# Mutating an antibody Fv against a TIGR03943 family putative permease subunit

The surface covered by the antibody was a patch of β-strands rich in phenylalanine, bordered by acidic residues and several loops. It belonged to a TIGR03943 family putative permease subunit from Bacillaceae, and the sequence used may represent one domain of that protein. All structures and binding effects described here came from calculation, with no experimental measurement.

Target sequence: KGKKEFVTKENINLKDDDVLKGMEKIDNYPGEFTGKKLSFKGFVFRDDSSKKEQYFLFRFGIIHCVADSGVYGMLVKKPEGVEWKNDDWIQIEGEISTEFYQPFHANIPVLEVTKWNKVEQPKEQYVFRGAD

Starting Fv sequence: VH: DVQLQESGPSLVKPSQTLSLTCSVTGDFARLLRWSWIRKFPGNRLEYMGYVDPLGRTGYNPSLKSRISITRDTSKNQYYLDLNSVTTEDTATYYCANFSGEYWGQGTLVTVSA VL: DIVLTQSPATLSVTPGNSVSLSCRASQSVSSVLHWYQQKSHESPRLLIKAASTRLSGIPSRFSGSGSGTDFTLSINSVETEDFGMYFCQQLYSFPLTFGGGTKLEIK

This is the structural model for those sequences.
Amino acid sequence: KGKKEFVTKENINLKDDDVLKGMEKIDNYPGEFTGKKLSFKGFVFRDDSSKKEQYFLFRFGIIHCVADSGVYGMLVKKPEGVEWKNDDWIQIEGEISTEFYQPFHANIPVLEVTKWNKVEQPKEQYVFRGAD
Amino acid sequence: DVQLQESGPSLVKPSQTLSLTCSVTGDFARLLRWSWIRKFPGNRLEYMGYVDPLGRTGYNPSLKSRISITRDTSKNQYYLDLNSVTTEDTATYYCANFSGEYWGQGTLVTVSA
Amino acid sequence: DIVLTQSPATLSVTPGNSVSLSCRASQSVSSVLHWYQQKSHESPRLLIKAASTRLSGIPSRFSGSGSGTDFTLSINSVETEDFGMYFCQQLYSFPLTFGGGTKLEIK
Repeated sequence: KGKKEFVTKENINLKDDDVLKGMEKIDNYPGEFTGKKLSFKGFVFRDDSSKKEQYFLFRFGIIHCVADSGVYGMLVKKPEGVEWKNDDWIQIEGEISTEFYQPFHANIPVLEVTKWNKVEQPKEQYVFRGAD
Repeated sequence: DVQLQESGPSLVKPSQTLSLTCSVTGDFARLLRWSWIRKFPGNRLEYMGYVDPLGRTGYNPSLKSRISITRDTSKNQYYLDLNSVTTEDTATYYCANFSGEYWGQGTLVTVSA
Repeated sequence: DIVLTQSPATLSVTPGNSVSLSCRASQSVSSVLHWYQQKSHESPRLLIKAASTRLSGIPSRFSGSGSGTDFTLSINSVETEDFGMYFCQQLYSFPLTFGGGTKLEIK
């Protein structure tokens, strides 16, 4: 039941208080979210294995305590001709799909970008997972 | 893949500052928390402290503010400074990520007059 | 600080036999306990995370169990490559702490 929380919406707008829970649901049930619109903000991360037009957008998150903190987000296909640098903070909107990501040897959720804008880095970058 | 290498002097005199560098490879490295751990003669391990992706630190209280962990994310380097060392600080020093999946090879530092 | 007491301090075993290594915490650490192997002149190698989750690439003869204060690392049919030191580490409460280790040696 709780695992279906976001799946009934066609437009999913994740904010600081639900972004970790939302990313968890998308990772756990990617087929239920394919084709839906998603927006959230995070920082840009590109690794060496990414295609030139692919980046991750992440948030730092805490589940129980600082000892269990980590990164949460998804692979993003940015628009052509746009340059994002590591650690840029952006608000992004797009359509969820899936794609084989060779470094993980798995299909993962991907956001096909339709809108974006740079935003200020939050004073507090860590977000907490809400209760189910 | 992530690889770690500690570097720095192998011999330090009492009262000086022990300074070590952890060089890390891999694009995801700056998203991890990085720790310094030391192993004393006699196989006792001590967790010294960490730095997180935001530059925030946590230090073992046993080191009494002698410790400083800093970083340069543009170089993927993480630094340990331990002030006012004594012979009791002789140990093999390791860098590792917080969760313990990646460790450097370790570097023996001897504190001796 | 949470104290982790490992026993026995030294365990002598003939290859092919099975052993269990104990780690006892001075207070509950839930399941937030890791097991490491360290051979001479090598860095610690993480075997088991979160009490019972074996890392990829770790032989299936290694297994972990327990929660709260009492934890066990089991090695079925010890092989010659398994000799060395074994440490537990709690990551439940800062500062993170290690046990004193168990030396696994050939009988």

Antibody residues are marked HC (heavy chain) or LC (light chain) and numbered sequentially along each chain; residues without a prefix belong to the target.

In the starting model, HC Phe28 and HC Leu31 of CDR-H1 lay on the aromatic patch, with HC Arg30 reaching Asp87 at its edge. CDR-H2 covered Phe60, Gln125 and Tyr126, while HC Arg33 and CDR-H3 met the loop around Ala67. Each variant was made from the best design so far, called the working design, and compared with it.

## HC Leu54Phe

The predicted consequence of HC Leu54Phe was essentially preserved binding. Leucine at this CDR-H2 position packed against Phe60, Gln125 and Tyr126, and phenylalanine reached the same partners. Elsewhere, HC Asp27 gained contact with Ser49, and LC Leu91 settled against Ala67. The site appeared to accept a larger hydrophobic group without rewarding it, and leucine was retained.

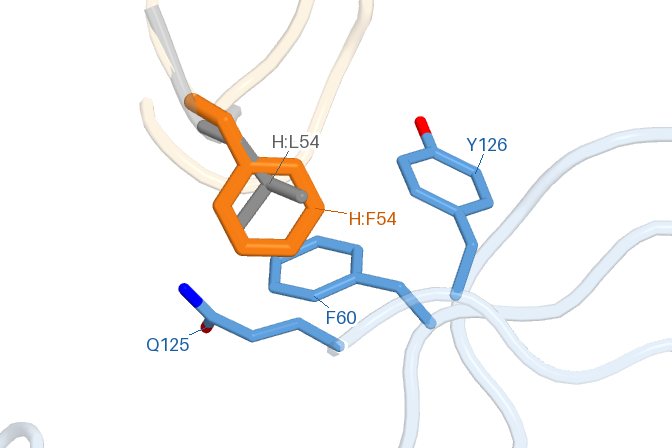
HC Leu54Phe beside Phe60, Gln125 and Tyr126, with the old side chain in gray, the new one in orange and target residues in blue. These views use one predicted model apiece and draw its polar contacts as dashes; the text counts only contacts that most of the models share.

## HC Arg30Lys + HC Asp52Leu

In terms of predicted binding, HC Arg30Lys + HC Asp52Leu was a step backward from the working design. HC Arg30 had rested on Phe45, hydrogen-bonded to Asn86 and formed a salt bridge with Asp87, while HC Asp52 in CDR-H2 had hydrogen-bonded to Tyr126. The variant could not be placed reliably on the target. Lysine keeps the charge but lacks arginine's flat guanidinium group, and a leucine side chain cannot hydrogen-bond, so either mutation could have been responsible. Neither was kept.

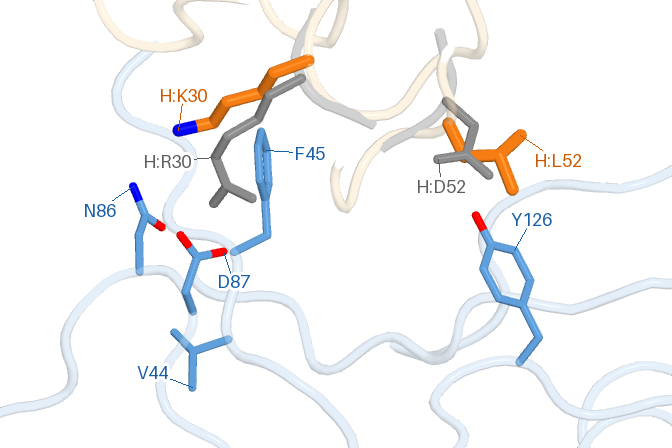
HC Arg30Lys + HC Asp52Leu, shown with target residues Val44, Phe45, Asn86, Asp87 and Tyr126.

## HC Asp52Asn + LC Leu91Arg

In the HC Asp52Asn + LC Leu91Arg variant, the antibody's modelled hold on the target was weaker. No dependable binding geometry emerged. Asparagine might have been a poorer hydrogen-bond partner for Tyr126 than aspartate. Alternatively, arginine might have fitted badly in CDR-L3, where LC Leu91 had only grazed the small, nonpolar Ala67. The two effects could not be separated, and the pair was discarded.

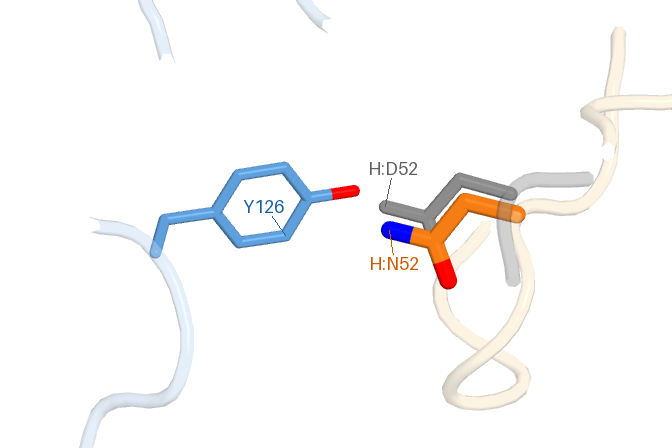
HC Asp52Asn near Tyr126, with the variant superimposed on the earlier design's pose.

## HC Asp27Ser + LC Phe94Leu

For the HC Asp27Ser + LC Phe94Leu variant, binding to the target was predicted to improve. HC Asp27 in CDR-H1 had placed its negative charge close to that of Asp47. Serine instead formed a hydrogen bond to Asp47 and packed against Asp48. LC position 94 in CDR-L3 had no consistent contact with the target before or after. Exchanging repulsion for a hydrogen bond was the likelier explanation, although neither mutation was tested alone. Both entered the working design.

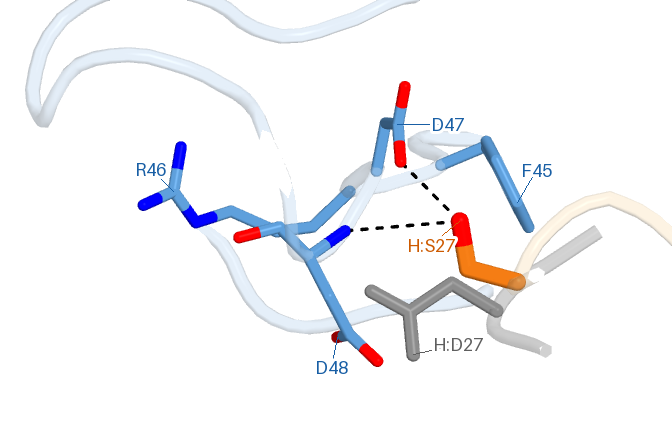
HC Asp27Ser next to target residues Phe45, Arg46, Asp47 and Asp48.

## HC Arg30His

HC Arg30His was expected to weaken the complex greatly. Arginine had lain across Phe45 and paired with Asp87, whereas the histidine variant gave no trustworthy model of the complex. Histidine is shorter and mostly uncharged at neutral pH, so it probably could not maintain the salt bridge. This single mutation showed the importance of the position more directly than the earlier lysine variant had. Arginine stayed.

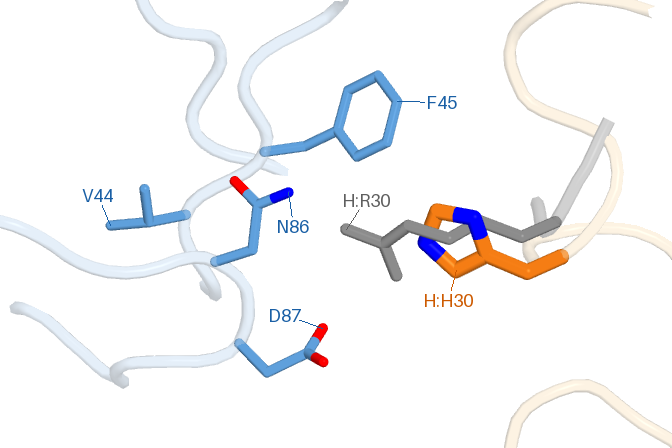
HC Arg30His with target residues Val44, Phe45, Asn86 and Asp87.

## HC Arg33Pro

The computed consequence of HC Arg33Pro was strengthened binding. This CDR-H1 arginine had hydrogen-bonded to the backbone of Val66 and Ala67 and to Ser69; proline merely brushed Ser69. The contacts alone did not explain the gain. Proline may have steadied the antibody backbone, or spared the cost of immobilizing and desolvating a long charged side chain. The mutation was carried forward.

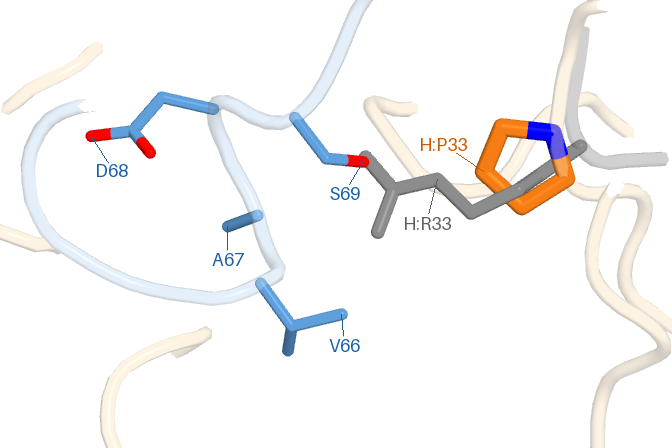
HC Arg33Pro beside the target loop of Val66, Ala67, Asp68 and Ser69.

## HC Ser27Ile + LC Leu91Arg

In terms of predicted binding, HC Ser27Ile + LC Leu91Arg fell far behind the working design. HC Ser27 had hydrogen-bonded to Asp47 and touched Asp48, and LC Leu91 by now packed against Ala67. The variant's position on the target was uncertain. Isoleucine removed a hydroxyl beside acidic residues, while arginine put a bulky charge at a nonpolar contact. Both variants containing LC Leu91Arg had thus lost ground, but each carried another plausible cause. The working design was unchanged.

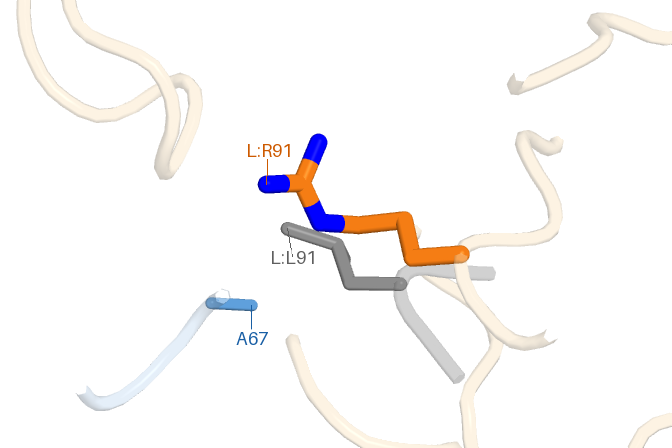
LC Leu91Arg near the target's Ala67.

## LC Tyr92Glu

In the LC Tyr92Glu variant, the predicted hold on the target was about the same. Neither tyrosine nor glutamate at this CDR-L3 position made a persistent contact, which probably explained why so different a side chain mattered so little. Tyrosine was retained.

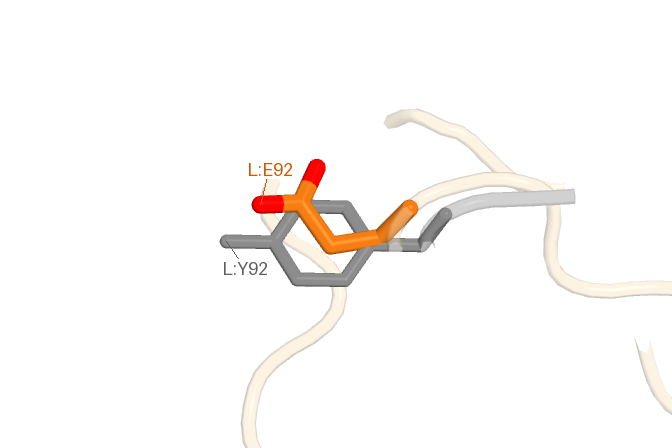
LC Tyr92Glu, with no target residue close enough to be drawn.

## HC Leu31Ile

For the HC Leu31Ile variant, modelled binding deteriorated sharply. Leucine sat among Phe43, Phe45, Phe58, Phe60 and Val71, and isoleucine touched the same residues. Nearby, however, HC Phe28 lost its packing against Phe56 and Phe104. HC Arg30 gained contact with Asn86 and HC Arg56 formed a salt bridge with Glu124, evidently without compensating. Isoleucine branches closer to the backbone than leucine, and this may have disturbed the seating of CDR-H1 despite equal size and similar hydrophobicity. The mutation was rejected.

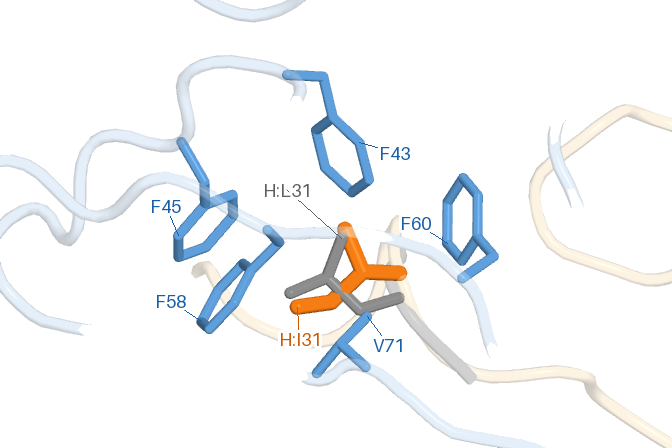
HC Leu31Ile among target residues Phe43, Phe45, Phe58, Phe60 and Val71.

## HC Leu54Asn

HC Leu54Asn was expected to leave the complex much weaker. Where leucine had packed against Phe60, Gln125 and Tyr126, asparagine made only glancing contact, and HC Leu31 also lost its contact with Phe60. Together with the tolerated phenylalanine, this suggested that the position needed a substantial nonpolar surface against the target's rings, which a small polar amide could not provide. Leucine remained.

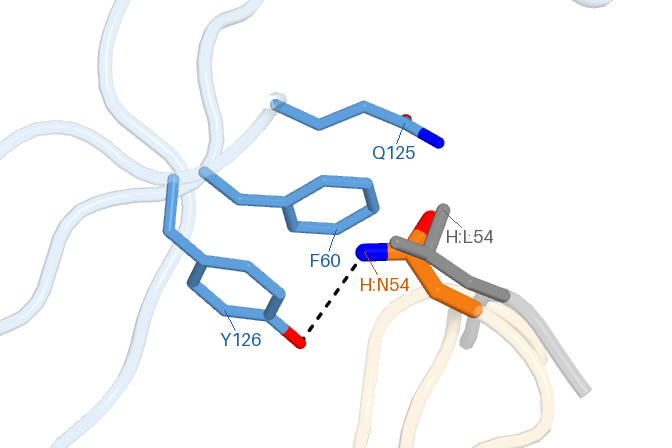
HC Leu54Asn with target residues Phe60, Gln125 and Tyr126.

## HC Leu31Met + HC Arg56Phe

The predicted consequence of HC Leu31Met + HC Arg56Phe was severely weakened binding. No convincing arrangement of the complex was found. HC Leu31 had occupied the middle of the aromatic patch, whereas HC Arg56 in CDR-H2 had scarcely reached Tyr126. Given the isoleucine result, a poor fit of the flexible, unbranched methionine was the more obvious suspect, though the phenylalanine could have contributed. Neither mutation was adopted.

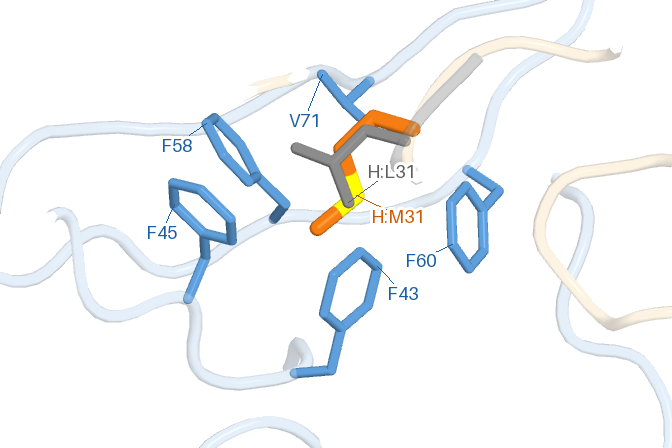
HC Leu31Met among target residues Phe43, Phe45, Phe58, Phe60 and Val71.

## HC Phe28Trp + HC Ser99Gly

In terms of computed binding, HC Phe28Trp + HC Ser99Gly was neither a clear gain nor a clear loss. Tryptophan kept phenylalanine's packing against Phe45, Asp47, Phe56, Phe58 and Phe104, and added a hydrogen bond to Asp47. In CDR-H3, glycine gave up serine's faint contact with Ala67. HC Tyr50 came to rest on Val66, while LC Leu91 lost its packing on Ala67. These changes may have offset one another, or each may have counted for little. The pair was not carried forward.

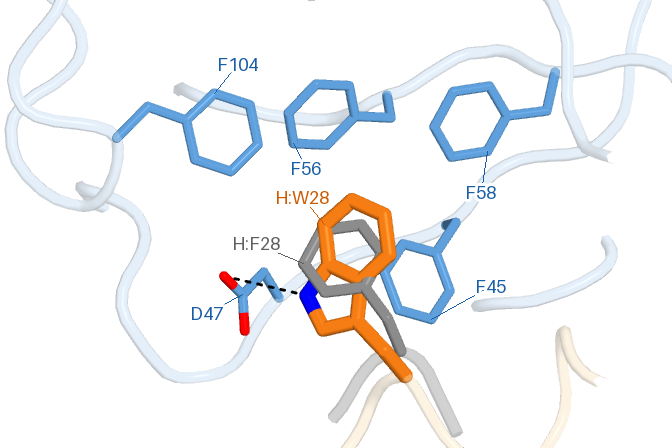
HC Phe28Trp against target residues Phe45, Asp47, Phe56, Phe58 and Phe104.

## HC Leu31Tyr

In the HC Leu31Tyr variant, the modelled hold on the target was far weaker. Leucine's packing within the aromatic patch gave way to a complex with no well-defined orientation. Tyrosine was probably too large for the space, and its hydroxyl would have faced largely nonpolar surroundings. With the isoleucine and methionine variants, this pointed to a site that selected for shape as well as hydrophobicity. Leucine was kept.

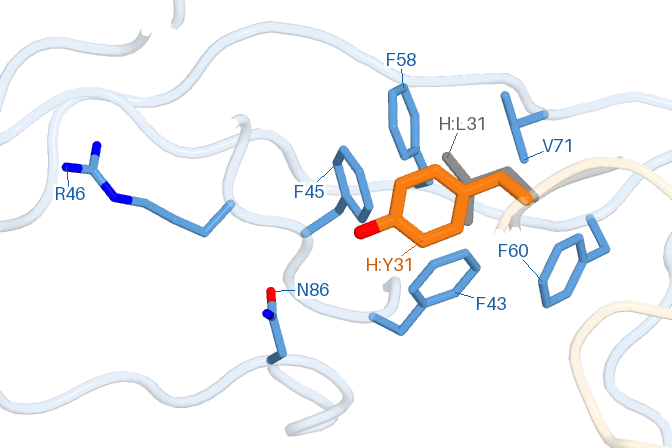
HC Leu31Tyr superimposed on the earlier design's pose, with target residues Phe43, Phe45, Arg46, Phe58, Phe60, Val71 and Asn86.

## HC Arg56His + HC Phe98Leu

For the HC Arg56His + HC Phe98Leu variant, predicted binding improved. Histidine, like arginine, only skimmed Tyr126, and leucine in CDR-H3 kept phenylalanine's packing against Val66 and Ala67. The new contacts arose elsewhere, with HC Tyr50 on Val66 and LC Tyr92 on His64. The smaller leucine may have let the antibody settle closer to this loop, but the gain could not be assigned to either mutation alone. Both joined the working design.

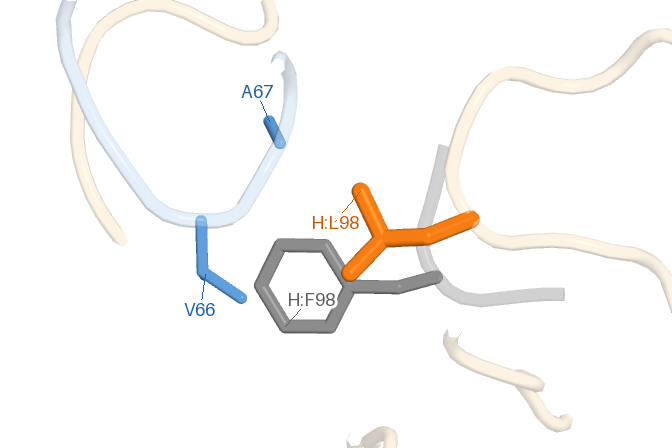
HC Phe98Leu beside target residues Val66 and Ala67.

## HC Gly55Asp + HC Leu98Phe

HC Gly55Asp + HC Leu98Phe was expected to weaken the complex. The restored phenylalanine packed against Ala67 but no longer against Val66, and LC Tyr92 lost its contact with His64. This was consistent with a preference for leucine at HC position 98. However, although HC position 55 had no steady contact as either residue, replacing its glycine could have strained the CDR-H2 turn. Both mutations were dropped.

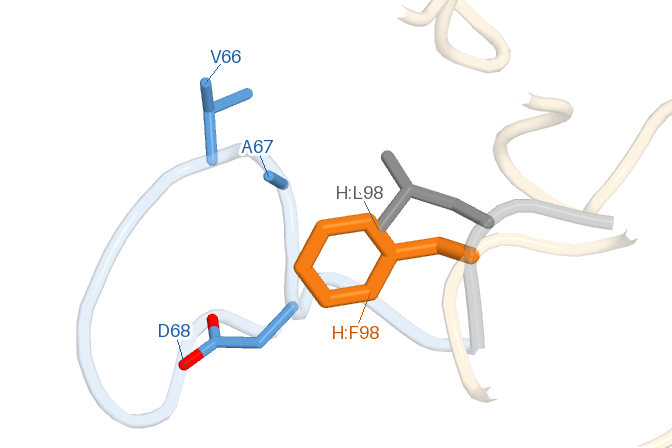
HC Leu98Phe with target residues Val66, Ala67 and Asp68.

## The resulting design

The best design carried HC Asp27Ser + HC Arg33Pro + HC Arg56His + HC Phe98Leu + LC Phe94Leu. Its predicted binding was far better than that of the starting Fv, although the interface was modelled with only moderate confidence.

Final Fv sequence: VH: DVQLQESGPSLVKPSQTLSLTCSVTGSFARLLPWSWIRKFPGNRLEYMGYVDPLGHTGYNPSLKSRISITRDTSKNQYYLDLNSVTTEDTATYYCANLSGEYWGQGTLVTVSA VL: DIVLTQSPATLSVTPGNSVSLSCRASQSVSSVLHWYQQKSHESPRLLIKAASTRLSGIPSRFSGSGSGTDFTLSINSVETEDFGMYFCQQLYSLPLTFGGGTKLEIK

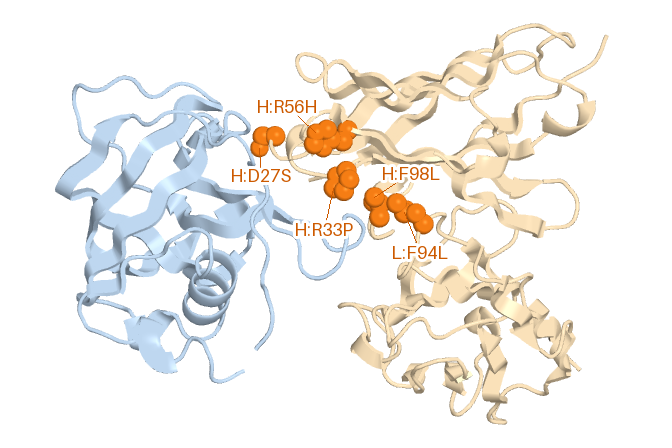
The whole final complex, with the target in pale blue, the antibody in pale orange and side chains that differ from the start as orange spheres.

## What the target asked of a binder

The predictions favored a closely fitted hydrophobic center. HC position 31 called for leucine among Phe43, Phe45, Phe58, Phe60 and Val71, and even its isomer was a costly substitute. Beside it, HC position 28 accommodated phenylalanine or tryptophan. HC position 54 needed a nonpolar side chain, leucine or phenylalanine, against Phe60 and Tyr126.

At the acidic rim, the models favored arginine at HC position 30, spanning Phe45 and Asp87, and a small neutral hydrogen-bond donor at HC position 27, facing Asp47. Along the loop from His64 to Ser69, they preferred proline to arginine at HC position 33, despite the hydrogen bonds surrendered. Leucine at HC position 98 and LC position 91, and aspartate at HC position 52 facing Tyr126, also belonged to the favored design, though none was varied in isolation.

The clearest changes to avoid were reshaping HC Leu31, replacing HC Arg30 with histidine and putting a small polar residue at HC position 54. With less certainty, the predictions also argued against a negative charge beside Asp47 and an arginine at LC position 91, against Ala67.